User: The target is a helix-turn-helix transcriptional regulator from Bacillales.

Target sequence: AALYNEGREKERDPLRIHVRLKEVLKERNISQKELAEMTNIRPAAISELANNLRTTINREHVERIAEVLGI

Starting nanobody, numbered sequentially: EVQLVESGGGQVETGGSLRLSCQASGSTFSILLMAWFRQRPGKEREFVATIFKGTTKPTYGSSVKGRFTISRDNAKSTVYLQMNSLKPEDTAVYYCYAQQLFGNSWGQGTQVTVSS

Model: All structures and outcomes here are computed predictions, not measurements.

User: What does L33→E in the binder's CDR1 do?

Model: The modelled interface deteriorates. L33 rests against target V68, and the glutamate variant has no reliable placement. A charge probably suits this nonpolar spot poorly. The starting design remains the parent.

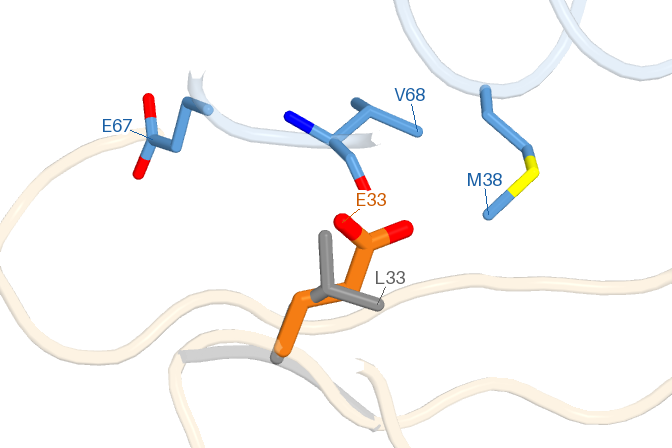
L33→E overlaid on the parent's pose near target M38, E67 and V68, with the old side chain gray, the new one orange and target residues blue. The close-ups each come from a single predicted structure, whose polar contacts are dashed; some don't hold up in repeat predictions, and the text doesn't count them.

User: And G54→R/F102→G?

Model: The modelled interface improves, making this the parent. Neither old residue holds a steady contact. Now R54 in CDR2 grazes target E67, and G102 in CDR3 forms a backbone-to-backbone hydrogen bond with target G70. Glycine's flexibility may allow that close approach, though either swap could contribute.

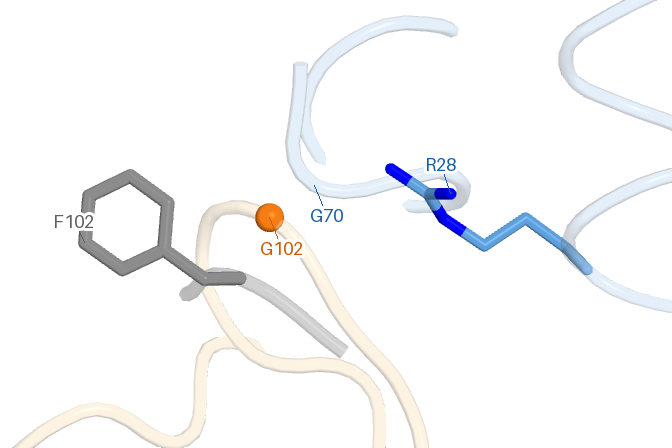
F102→G beside target R28 and G70.

User: What about L33→I?

Model: This swap improves the modelled interface and is kept. I33 retains target V68 and also reaches E67, suggesting that a side chain branched nearer the backbone fits better. Binder L32 gains contact with E67 too, while binder N104 loses its hydrogen bond to the backbone of target R28.

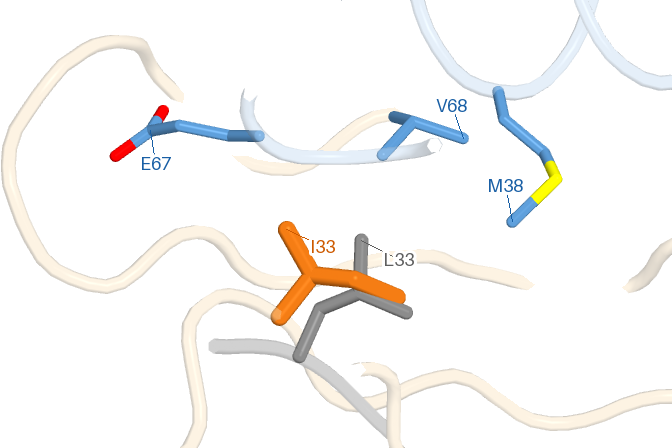
L33→I beside target M38, E67 and V68.

User: How does L32→Y/A35→Y/T55→K/Y97→I fare?

Model: The modelled interface deteriorates sharply, so the parent stays. There, L32 meets target E67, A35 and Y97 brush target M38 and I30 respectively, and T55 has no stable partner. The variant cannot be placed confidently. Tyrosine may crowd the small alanine's site, but no swap is isolated.

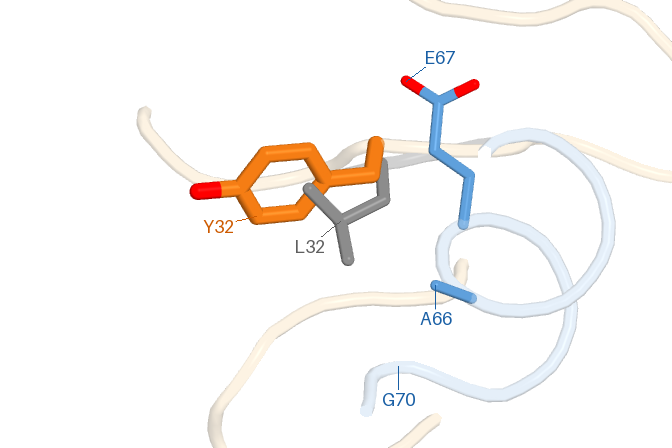
L32→Y overlaid on the parent's pose near target A66, E67 and G70.

User: What happens with L32→R/Y97→F?

Model: The modelled interface improves, and both swaps carry forward. R32 still lies against target E67, a plausible charge match, though no salt bridge appears. In CDR3, F97 trades a glancing contact with target I30 for packing against M38, which may favor a ring without the hydroxyl. Binder N104 regains its bond to target R28.

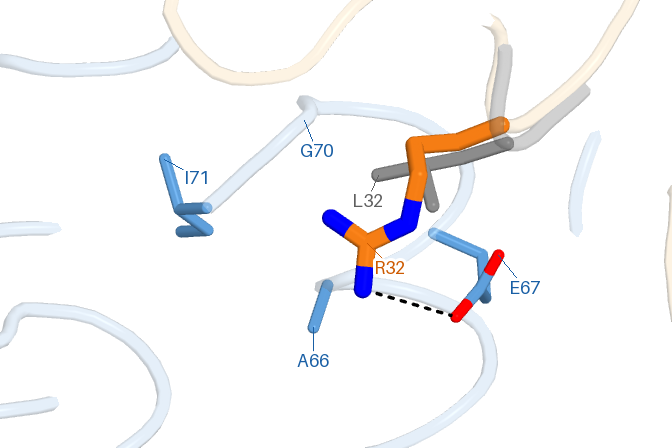
L32→R beside target A66, E67, G70 and I71.

User: And I33→K/F52→M/F97→Y/N104→Y?

Model: The modelled interface deteriorates greatly, with no dependable pose. In the parent, which stays, I33 and CDR2's F52 cover target E67 and V68, F97 meets target M38, and N104 bonds to target R28. Lysine near a valine is one plausible cost among several.

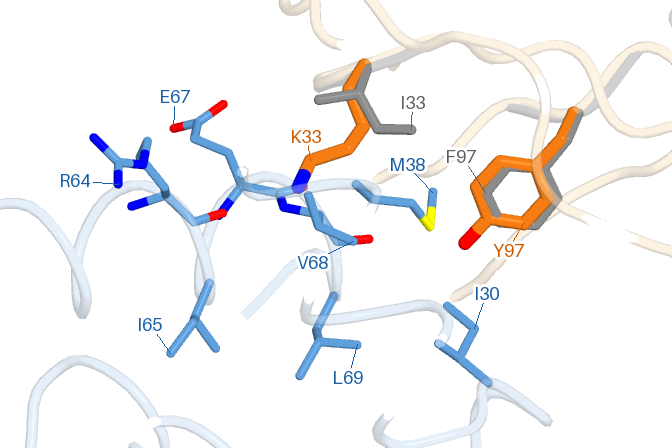
I33→K/F97→Y overlaid on the parent's pose near target I30, M38, E67 and V68.

User: What comes of R32→A/G102→A?

Model: The modelled interface deteriorates, and the pair is dropped. A32 still touches target E67, but A102 loses the bond to target G70 and only skims R28. Binder Q99 and L101 lose packing with target G70 and I71 respectively, although L101 gains a backbone hydrogen bond to R28. Even an added methyl may disturb this stretch of CDR3.

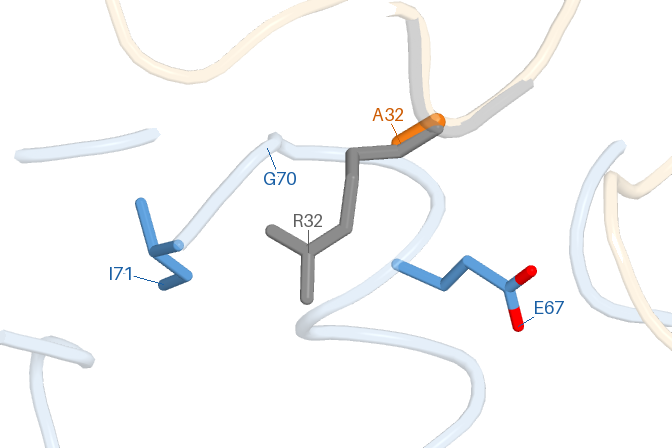
R32→A beside target E67, G70 and I71.

User: How about R32→K/F52→M?

Model: A large deterioration of the modelled interface leaves the parent in place. Both original residues contact target E67, and F52 also covers target V68, whereas the variant's placement is uncertain. Since lysine preserves the charge, the lost aromatic ring is a reasonable but unproven suspect.

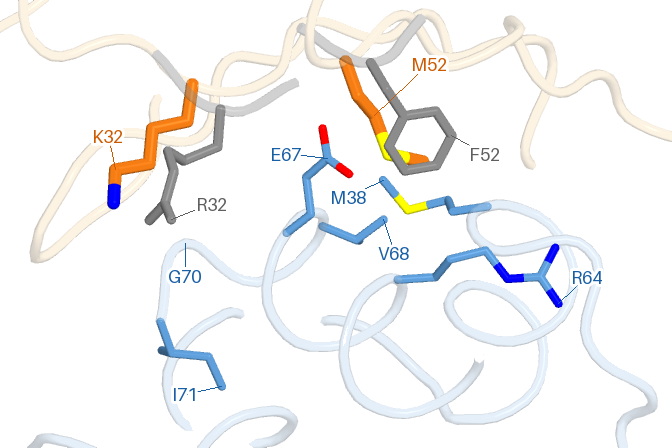
R32→K/F52→M beside target R64, E67 and V68.

User: And F52→G/N104→K?

Model: Again the modelled interface deteriorates severely, and neither swap is kept. Glycine removes the ring lying on target E67 and V68, while lysine replaces the hydrogen-bond partner of target R28. No trustworthy pose emerges, consistent with a need for F52.

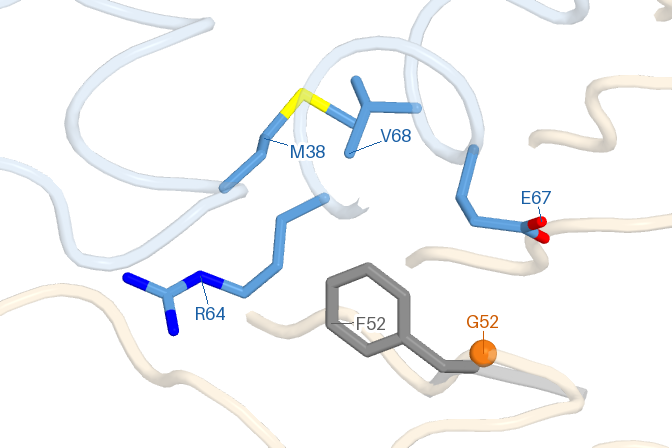
F52→G overlaid on the parent's pose near target R64, E67 and V68.

User: What does T56→L/T59→I do in CDR2?

Model: The modelled interface deteriorates, so both threonines stay. L56 loses the contact with target R64. I59 touches target M38, T39 and N40, but lacks the hydroxyl to hydrogen-bond with M38's backbone. The extra packing apparently cannot repay these losses.

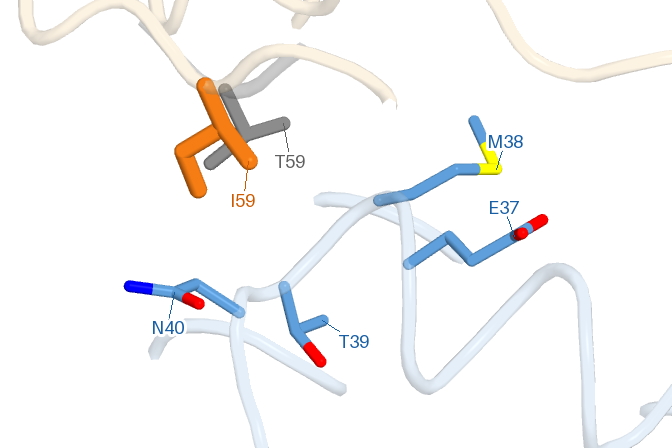
T59→I beside target E37, M38, T39 and N40.

User: What about T50→V/Q99→I?

Model: The modelled interface deteriorates markedly, and the parent stands. V50 in CDR2 sits more firmly on target M38. However, Q99 in CDR3 spans target V68, L69 and G70 and bonds to L69's backbone, while I99 keeps only the L69 packing. Binder R32, T56 and F97 also lose contacts. Position 99 may need length and a polar tip.

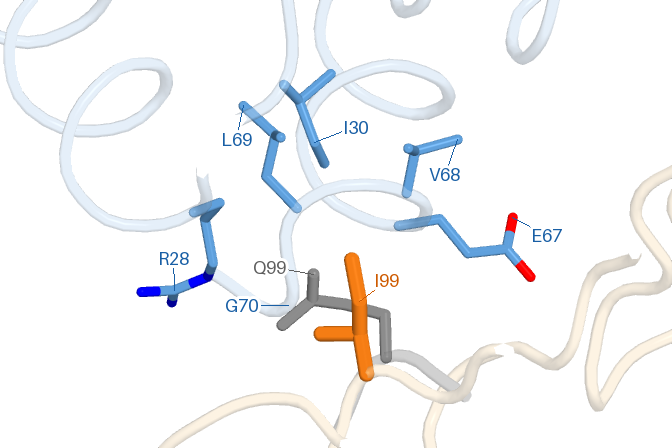
Q99→I beside target V68, L69 and G70.

User: How does the trial with Q99→R/G102→Y go?

Model: The modelled interface deteriorates steeply, and the pair is discarded. Both parent residues bond to the target backbone, at L69 and G70, and the variant has no convincing pose. Tyrosine may be too bulky for glycine's site, but this trial cannot separate the swaps.

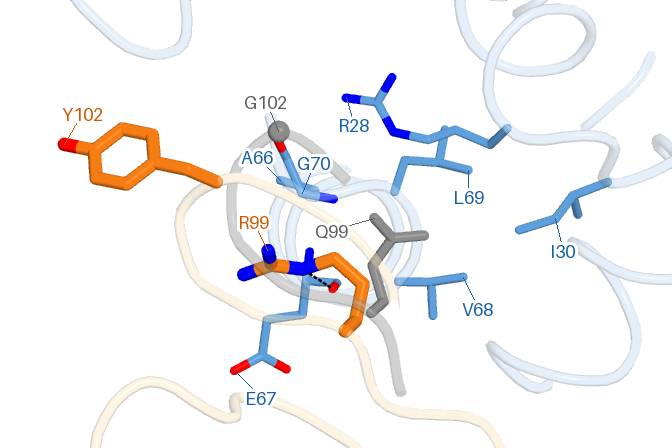
Q99→R/G102→Y beside target R28, V68, L69 and G70.

User: And A35→S/T59→N/F97→Y/G102→M?

Model: Here the modelled interface deteriorates heavily, leaving the parent unchanged. A35, T59 and F97 all adjoin target M38, and G102 bonds to target G70. More polarity around the methionine or bulk at 102 could be responsible, but no reliable pose shows which.

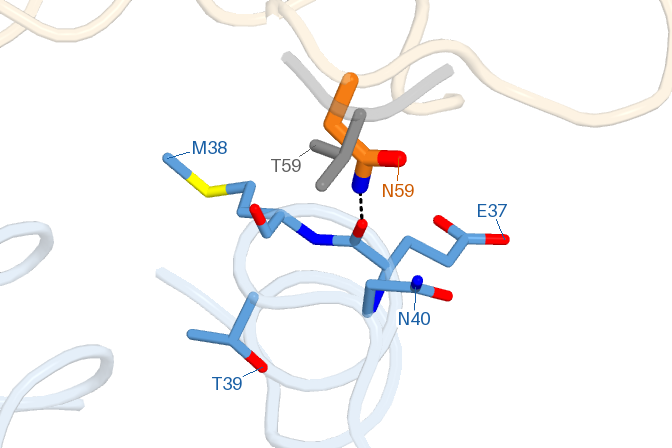
T59→N beside target E37, M38, T39 and N40.

User: What follows from F52→K/R54→K/T59→L/L101→V?

Model: The modelled interface deteriorates drastically, and nothing carries forward. The swaps remove the ring over target V68 and the hydroxyl bonding to target M38, and alter the residues touching target E67 and I71. With the placement uncertain, their separate costs are unknown.

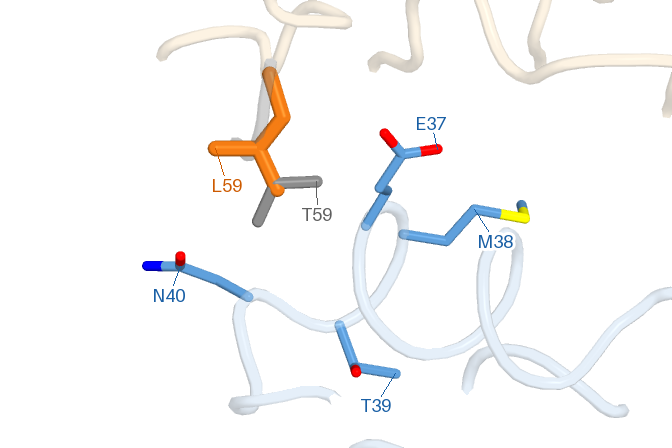
T59→L beside target E37, M38, T39 and N40.

User: What about I33→V/P58→E/Q99→R/N104→E?

Model: The modelled interface improves, giving a new parent. V33 keeps target E67 and V68. R99 spans target R28, V68, L69 and G70 and bonds to V68's backbone instead of L69's, despite R28's like charge. E58 has no steady contact, and E104 merely brushes R28, losing that hydrogen bond.

Elsewhere, binder R54 gains salt bridges to target E63 and E67, and target R64 meets binder F52 while losing T56. No single swap earns the credit, but tolerance of R99 here points toward Y102 as the earlier problem.

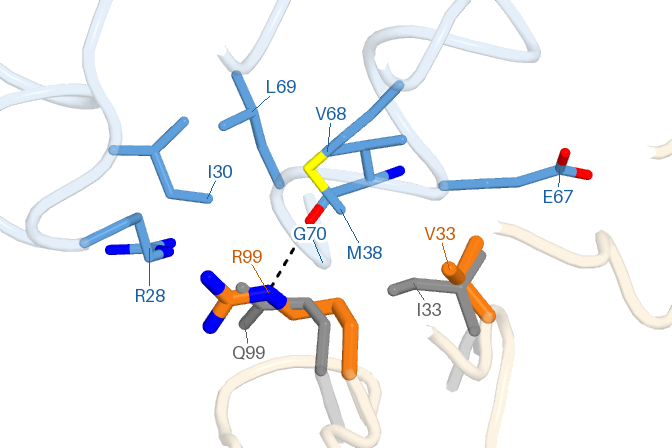
I33→V/Q99→R beside target R28, E67, V68, L69 and G70.

User: And R32→Y/K57→N/F97→Q/R99→K?

Model: The modelled interface deteriorates sharply, with no credible pose, so the parent holds. Replacing K57 in CDR2 removes a like charge near target R64. Any relief is presumably outweighed by changing R32 against target E67, F97 against target M38, or R99 along target V68 to G70.

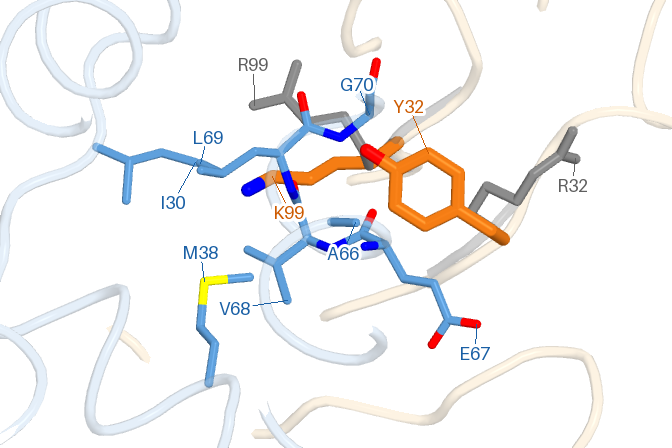
R32→Y/R99→K overlaid on the parent's pose near target E67, V68, L69 and G70.

User: Which design is best overall?

Model: It is the one carrying L32→R/L33→V/G54→R/P58→E/Y97→F/Q99→R/F102→G/N104→E. Its modelled interface is confidently predicted and greatly improved over the start.

Final sequence: EVQLVESGGGQVETGGSLRLSCQASGSTFSIRVMAWFRQRPGKEREFVATIFKRTTKETYGSSVKGRFTISRDNAKSTVYLQMNSLKPEDTAVYYCFARQLGGESWGQGTQVTVSS

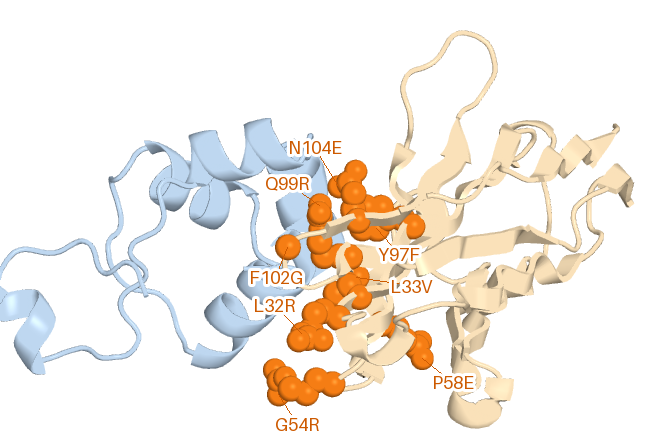
The final complex, with the target pale blue, the binder pale orange and side chains differing from the start as orange spheres.

User: What does this target want from a binder?

Model: The predictions favor nonpolar cover for two helical residues of the target. V68 takes binder F52 and isoleucine or valine at 33, while M38 takes binder F97 and framework F37 and F47.

Around these, they favor arginines facing acidic residues: binder R32 by target E67, R54 bridging target E63 and E67, and framework R45 bridging target E34. They also favor hydrogen bonds to the target backbone from threonine at 59, a long polar glutamine or arginine at 99, and glycine at 102.

They argue against charge at 33, losing the ring at 52 or the hydroxyl at 59, a short nonpolar residue at 99, and added bulk at 102. Only position 33 is varied alone, so the other preferences are inferences from contacts and combined swaps.